# Mutating a nanobody against an IclR-type helix-turn-helix protein

Target, an HTH iclR-type domain-containing protein from a Clostridiales bacterium: MGDPISLTASQIRYLLTMKDLDHEGIGVRGIKVASALGFSRPSVHTMLNTFREMGLIRKDDYGIARFTDLGLEIVTRYSCYYQSLIRVLAAYFPPDEHLQAAVYAFMAEIPENRLKALACGYQKAAQRPN

Starting nanobody: EVQLVESGGGLVQPGGSLRLSCAASGYSISDFFMGWYRQAPGKGREFVAAINMVGKTFYADSVKGRFTISRDNSKNTVYLQMNSLRAEDTAVYYCAAIDVARLLRKYWGQGTQVTVSS

Folding the sequences together gives this model.
Amino acid sequence: MGDPISLTASQIRYLLTMKDLDHEGIGVRGIKVASALGFSRPSVHTMLNTFREMGLIRKDDYGIARFTDLGLEIVTRYSCYYQSLIRVLAAYFPPDEHLQAAVYAFMAEIPENRLKALACGYQKAAQRPN
Amino acid sequence: EVQLVESGGGLVQPGGSLRLSCAASGYSISDFFMGWYRQAPGKGREFVAAINMVGKTFYADSVKGRFTISRDNSKNTVYLQMNSLRAEDTAVYYCAAIDVARLLRKYWGQGTQVTVSS
């Protein structure tokens, strides 16, 4: 047990999508998550409640989901793992929904302490230059 | 922002050839998975060809052996050489840049019309 929080492939997909939708930390509405993923609103509601119970998000009185400090730290690390893996795999496979799903499954199966071997530093690099 | 401008479309007879170009600006294509898609009237947009960051190419079965995708990173441009054109190839052709690091976010060009007709 090297990982205090164990994430499923579906949870990783949700969290990374929520991070991508979250403009400047303002938060994200469940309807936007449902639209982006193509899932029903009840399914998204259930998953967001799971994230709340895990301490990864909180919801305000208007239903906007925001990452907690813990949630933001975890999703930021998993975003880095995703970026490292997808770049390697896209050298061999077309980057479509099948490859994306395989990357999520990979990250769910491998304990995070081993995922950290992906060379993912928190050092901020400037956005890729023009 | 990534901007993609396709050119090279036109009217051609069956069996003829066309070369499409996709000039990118805003970012270097060397870090993107680049592709061509097409859309015939009344149909969805379908995959045609792609080239990854290290030059490996991928093709839809319907175009294998007839179409060739290539990239010239120094000109920030992707090409689609289309040979042995058929009426079924008639479509608007779109260039796409795929940002694999941003959950496969796609950037699209405006499209260029290819018409294969007697």

The site comprised target helix residues, including L16, D20, Y82 to Y92 and Q100, and the loop from F93 to D96. The nanobody's CDR1 and CDR2 met the stretch from A90 to P95, while CDR3 reached across the helices and loop. Numbering is sequential along each chain, with no antibody scheme applied.

All structures here were modeled, so every effect on binding is a prediction rather than a measurement. Each variant was compared with the parent sequence, the best design up to that point. Mutations always refer to the nanobody.

## N52→G

N52 in CDR2 hydrogen-bonded to the target backbone at A90 and A91 and packed against A91. The glycine variant performed on par with the parent sequence in silico and was not kept. G52 made no lasting contact, suggesting that the asparagine's bonds were dispensable.

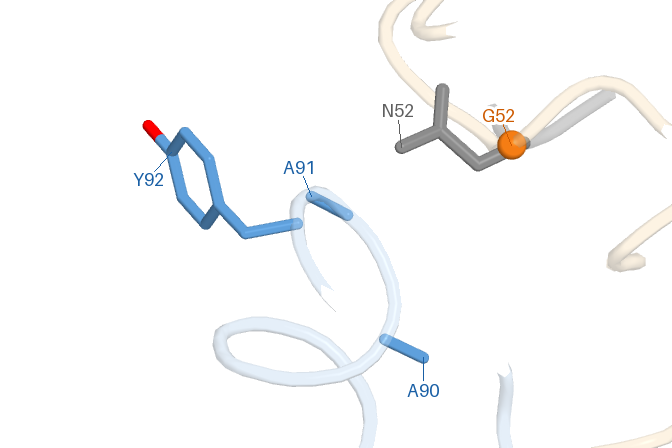
N52→G near target A90, A91 and Y92, with the old side chain gray, the new residue orange and target residues blue. Each close-up shows one of several predicted models, with close polar atoms joined by dashes; the discussion ignores those that don't recur across predictions.

## F58→Y + R102→T

F58 in CDR2 lay against target Y92, F93 and P94, and R102 in CDR3 formed a salt bridge with target D20. The pair underperformed in silico, with no reliable placement on the target. Removing a positive charge or adding a hydroxyl at a nonpolar contact could each have been responsible.

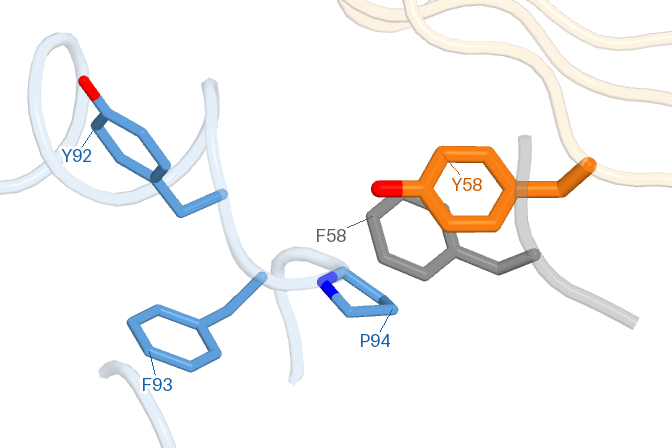
F58→Y beside target Y92, F93 and P94.

## V54→M + I98→P

V54 in CDR2 grazed target A91, and I98 in CDR3 rested on target P95. This variant underperformed by a wide margin in silico. Its binding mode was uncertain. Proline may have distorted the base of CDR3, though the longer methionine could also have interfered.

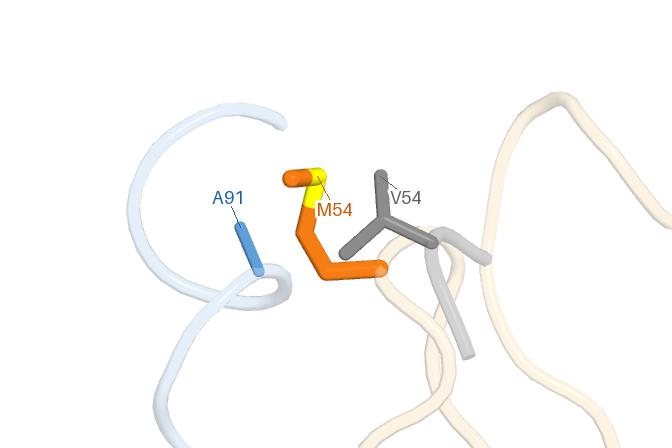
V54→M near target A91.

## F33→H + N52→W

F33 in CDR1 covered target P94 and P95, while N52 bonded to the backbone of target A90 and A91. Together the mutations severely underperformed in silico, and the model settled on no convincing complex. Tryptophan may have been too bulky so near the target backbone, or histidine too polar for the prolines.

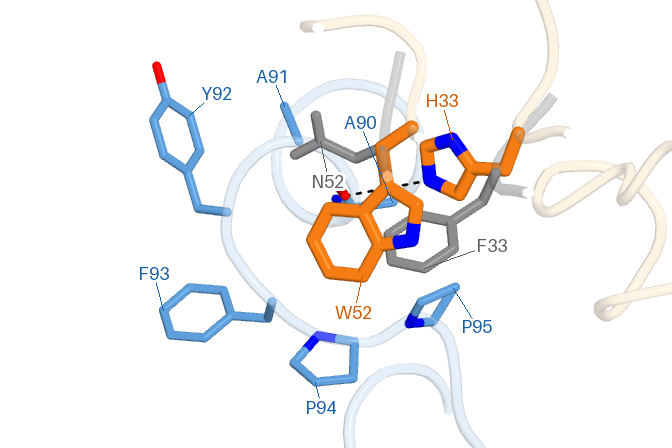
F33→H + N52→W along target A90 to P95.

## Y27→F + M53→I

Y27 in CDR1 brushed target R128, and M53 in CDR2 lightly touched target R87 and A90. In silico, the variant roughly matched the parent sequence, which was retained. Neither new residue held a steady contact, so these marginal interactions probably contributed little at this stage.

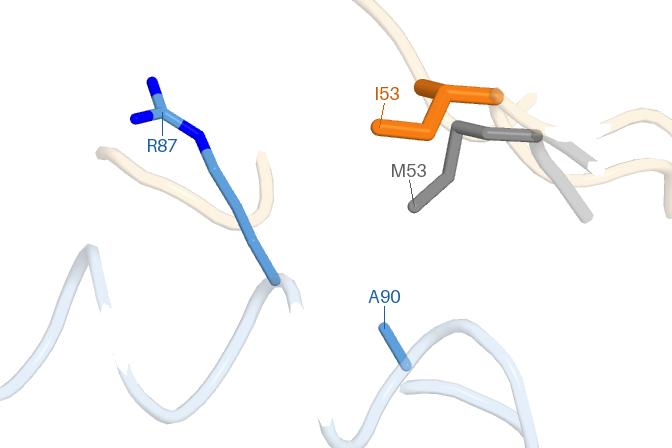
M53→I near target R87 and A90.

## A101→L

A101 in CDR3 packed against target Q83. The leucine variant outperformed in silico and became the parent sequence. L101 kept that contact, reached target R87 and made a hydrogen bond from its backbone to Q83. Glutamine and arginine have nonpolar stems beneath their polar tips, and leucine likely covered more of that surface than alanine could.

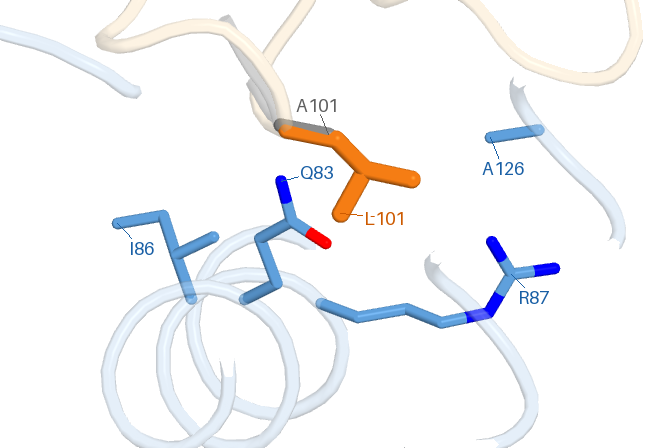
A101→L among target Q83, I86 and R87.

## D31→Y + N52→L

D31 in CDR1 barely reached target R87, and N52 hydrogen-bonded to the backbone of target A91. The variant heavily underperformed in silico and could not be placed with confidence. Since glycine had been tolerated at 52, crowding by leucine seemed likelier than a penalty for the missing bond. Losing the negative charge near R87 may also have mattered.

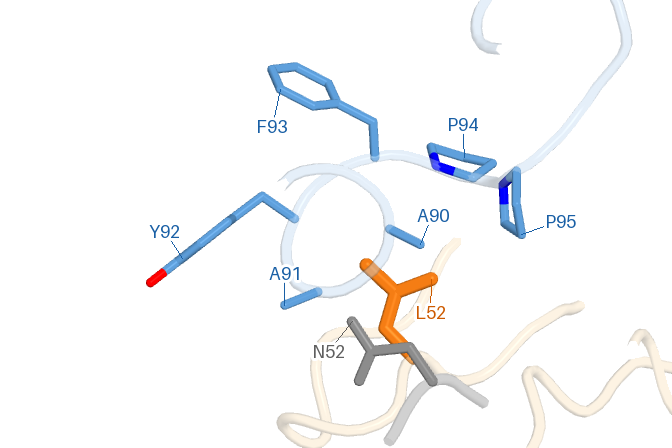
N52→L beside target A90 to P95.

## K56→R + F58→W

In the current parent sequence, CDR2 residue K56 only skimmed target Y92, and F58 packed on target P94. This combination outperformed in silico, and both mutations were carried forward. R56 hydrogen-bonded to the Y92 backbone, while W58 stayed on P94. Arginine offers several hydrogen-bond donors and tryptophan a broad face for a proline ring, so either could have helped.

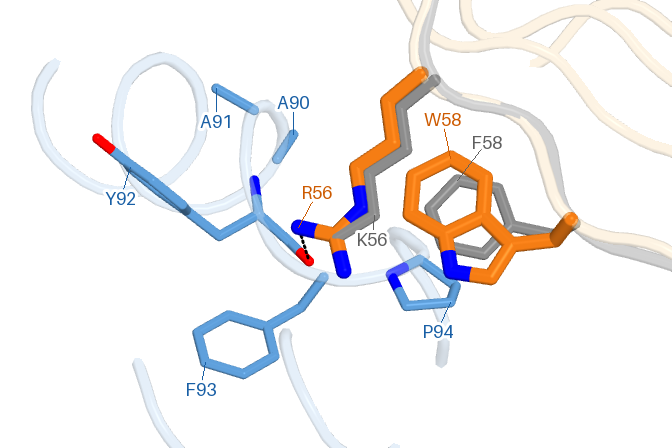
K56→R + F58→W against target A90 to P94.

## L104→N

L104 in CDR3 touched target P95, D96 and Q100. Asparagine made no appreciable difference in silico and was not adopted here. N104 still packed on P95 and Q100, gave up D96 and bonded to the P95 backbone. The polar gain plausibly offset the lost hydrophobic contact.

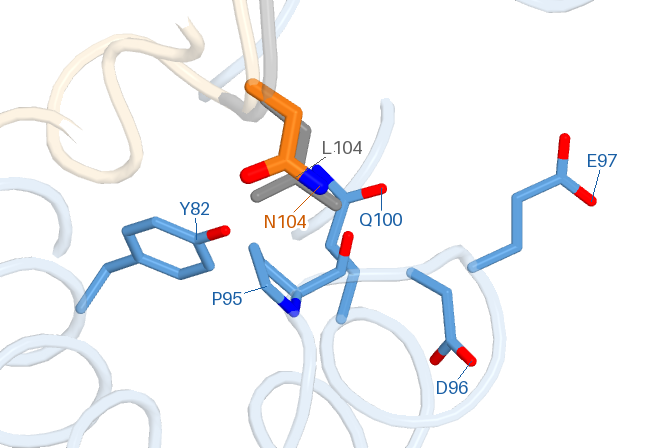
L104→N near target P95, D96 and Q100.

## R105→Y

R105 in CDR3 formed a second salt bridge to target D20, alongside R102. With tyrosine there, the design underperformed in silico. Y105 found no stable partner, and nanobody V54 lost its packing on target A91. A neutral ring was probably a poor substitute for a positive charge facing aspartate.

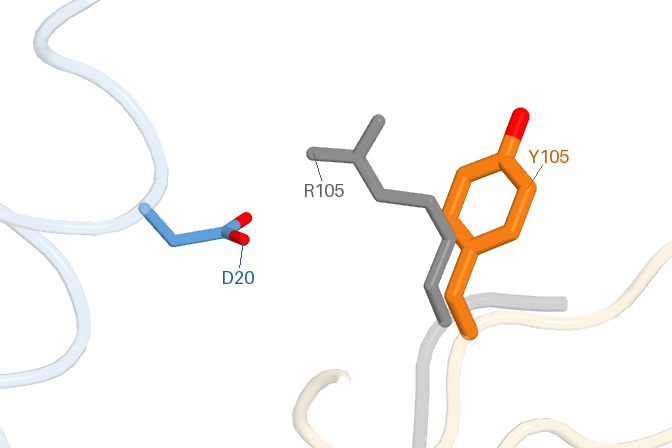
R105→Y near target D20.

## R56→L

R56 hydrogen-bonded to the backbone of target Y92. The leucine variant underperformed the parent sequence in silico. L56 only grazed target A91 and Y92. Being shorter and lacking side-chain donors, it apparently could not replace arginine, which suggested that R56 had contributed to the earlier gain.

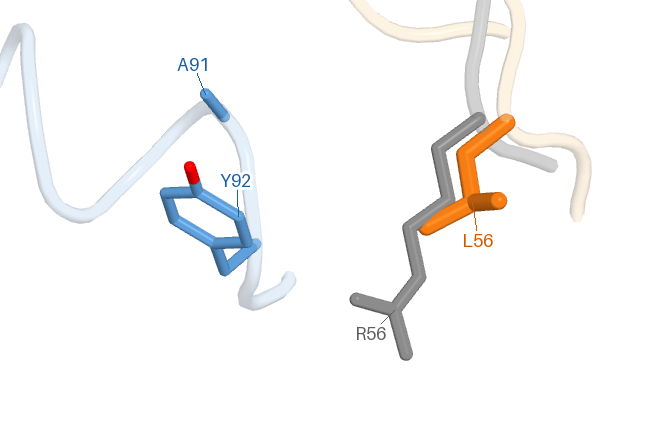
R56→L beside target A91 and Y92.

## R56→D + I98→F

R56 bonded to the target Y92 backbone, while I98 was now only in light contact with target P95. In silico, this pair underperformed sharply, leaving no dependable model of the complex. Aspartate cannot normally donate a hydrogen bond to a backbone carbonyl, and phenylalanine may have crowded CDR3. Their effects could not be separated.

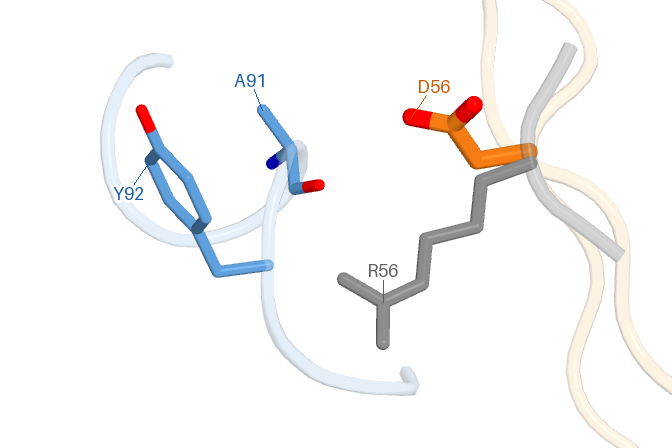
R56→D beside target A91 and Y92.

## R56→T + R105→Q

These arginines engaged the target's Y92 backbone and D20 side chain, respectively. Replacing both gave a variant that underperformed in silico. T56 barely met target A91, and Q105 had no persistent contact. As with the single mutations, the result suggested that shorter or uncharged residues served these positions less well.

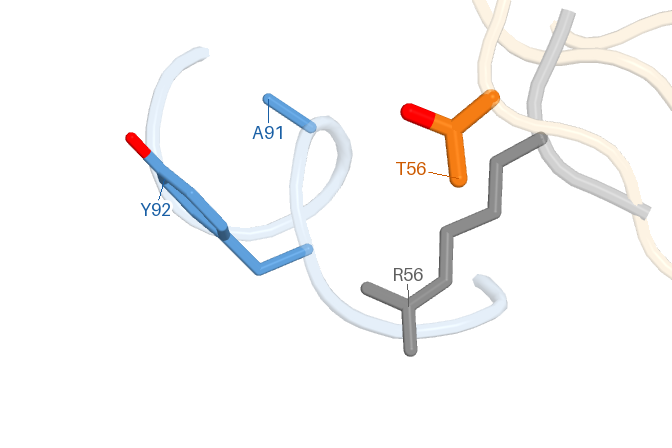
R56→T beside target A91 and Y92.

## N52→S + L104→N

N52 bonded to the backbone of target A90 and A91, and L104 lay on target P95, D96 and Q100. The double mutant outperformed in silico and became the parent sequence.

S52 packed on A91 and bonded to its backbone, while N104 bonded to both Q100 and the P95 backbone. Nanobody M53 gained packing on target A91, and V54 and W58 on target Y92, although L103 lost its backbone bond to Q100. Because L104→N alone had been neutral, the gain probably came from serine or from the combination. A small residue that still hydrogen-bonds may have let CDR2 settle closer.

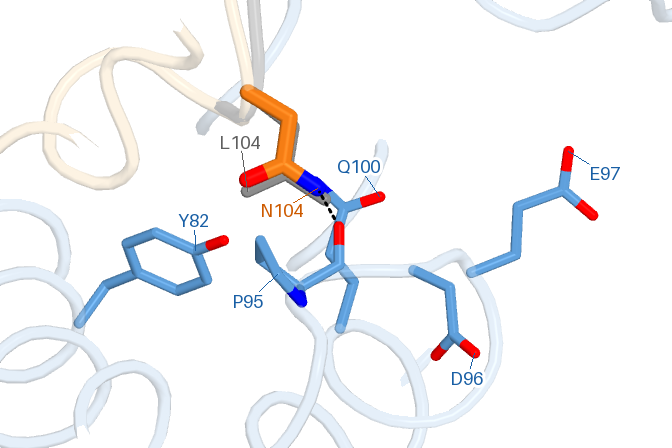
L104→N near target P95, D96 and Q100.

## I98→F + D99→F

In CDR3, I98 packed on target P95 and D99 formed a salt bridge with target R128. The two phenylalanines underperformed drastically in silico, and no trustworthy pose emerged. Loss of the charge pair, added bulk or both could explain this.

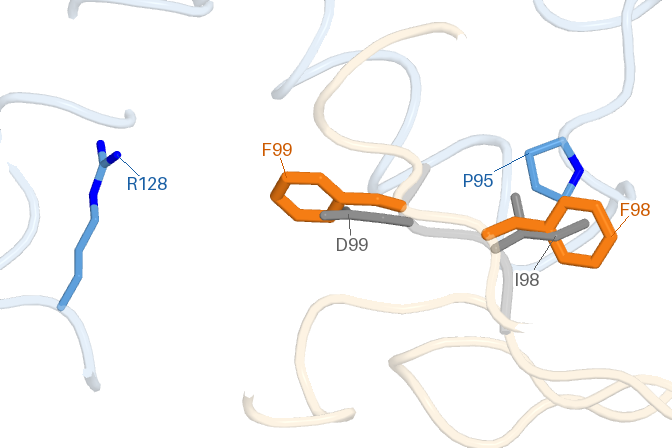
I98→F + D99→F near target P95 and R128.

## W58→F + N104→Q

W58 lay against target Y92 and P94, and N104 hydrogen-bonded to target Q100 and the P95 backbone. This variant greatly underperformed in silico. F58 kept only P94, and Q104 packed on P95 and Q100 without either bond. Nanobody Y27 also lost target R128 and P129, and M53 lost target A91. The smaller ring and longer amide may have shifted the whole interface, but the contacts did not fully explain so large a drop.

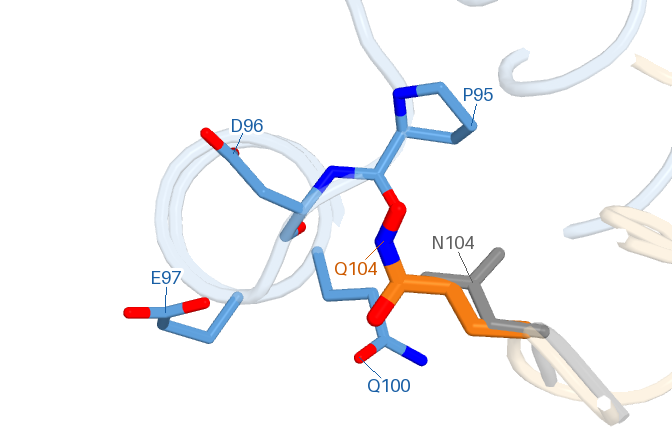
N104→Q near target P95, D96 and Q100.

## F32→W + F33→Y

In CDR1, F32 just touched target R128, and F33 packed on target P94 and P95. The larger aromatics underperformed in silico. Y33 kept both prolines, but W32 made no steady contact. Nanobody V54 and W58 lost target Y92, and R102 lost a hydrogen bond to target N130, hinting that the extra bulk displaced neighboring loops.

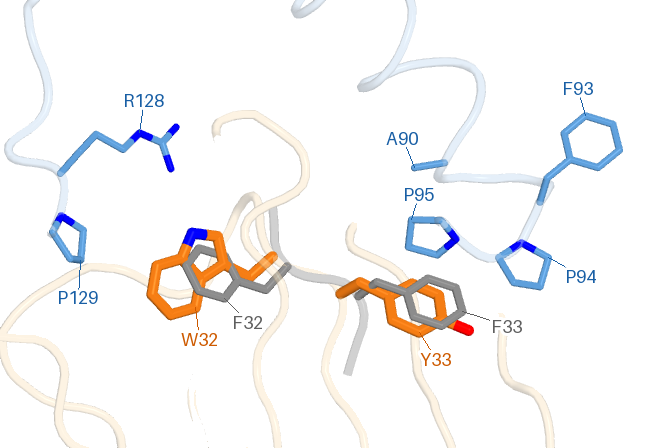
F32→W + F33→Y near target P94, P95 and R128.

## The best design

The best design combined N52→S + K56→R + F58→W + A101→L + L104→N. It far outperformed the starting nanobody in silico, with moderate confidence in its predicted interface.

Final sequence: EVQLVESGGGLVQPGGSLRLSCAASGYSISDFFMGWYRQAPGKGREFVAAISMVGRTWYADSVKGRFTISRDNSKNTVYLQMNSLRAEDTAVYYCAAIDVLRLNRKYWGQGTQVTVSS

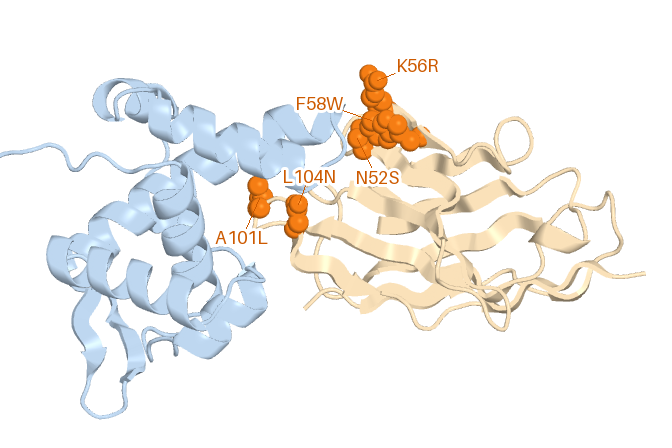
The final complex, with the target pale blue, the nanobody pale orange and side chains that differ from the start as orange spheres.

## What the predictions favor

The predictions favor nonpolar cover for target Y92, P94 and P95, supplied by nanobody F33, V54, W58, I98 and V100. On the helices, they favor leucine at 101 against target Q83 and R87, while the untested L103 packed on target L16, D20 and Y82.

Near the target backbone at A91, they favor a small residue at 52, with serine in the best design. Position 56 preferred arginine, which bonded to the Y92 backbone in earlier models and packed on Y92 in the final one. Asparagine at 104 bonded to target P95 and Q100, but was part of a gain only alongside S52.

Complementary charges completed the modeled interface: nanobody R102 and R105 paired with target D20, D31 with target R87, and D99 with target R128. Of these, only R105 was tested alone.

The predictions argue against replacing R56 or R105. Less certainly, since the evidence came from paired mutations, they disfavor removing the other charges, adding bulk at 32 or 52, replacing F33, placing proline or phenylalanine at 98, and shrinking W58 while lengthening N104.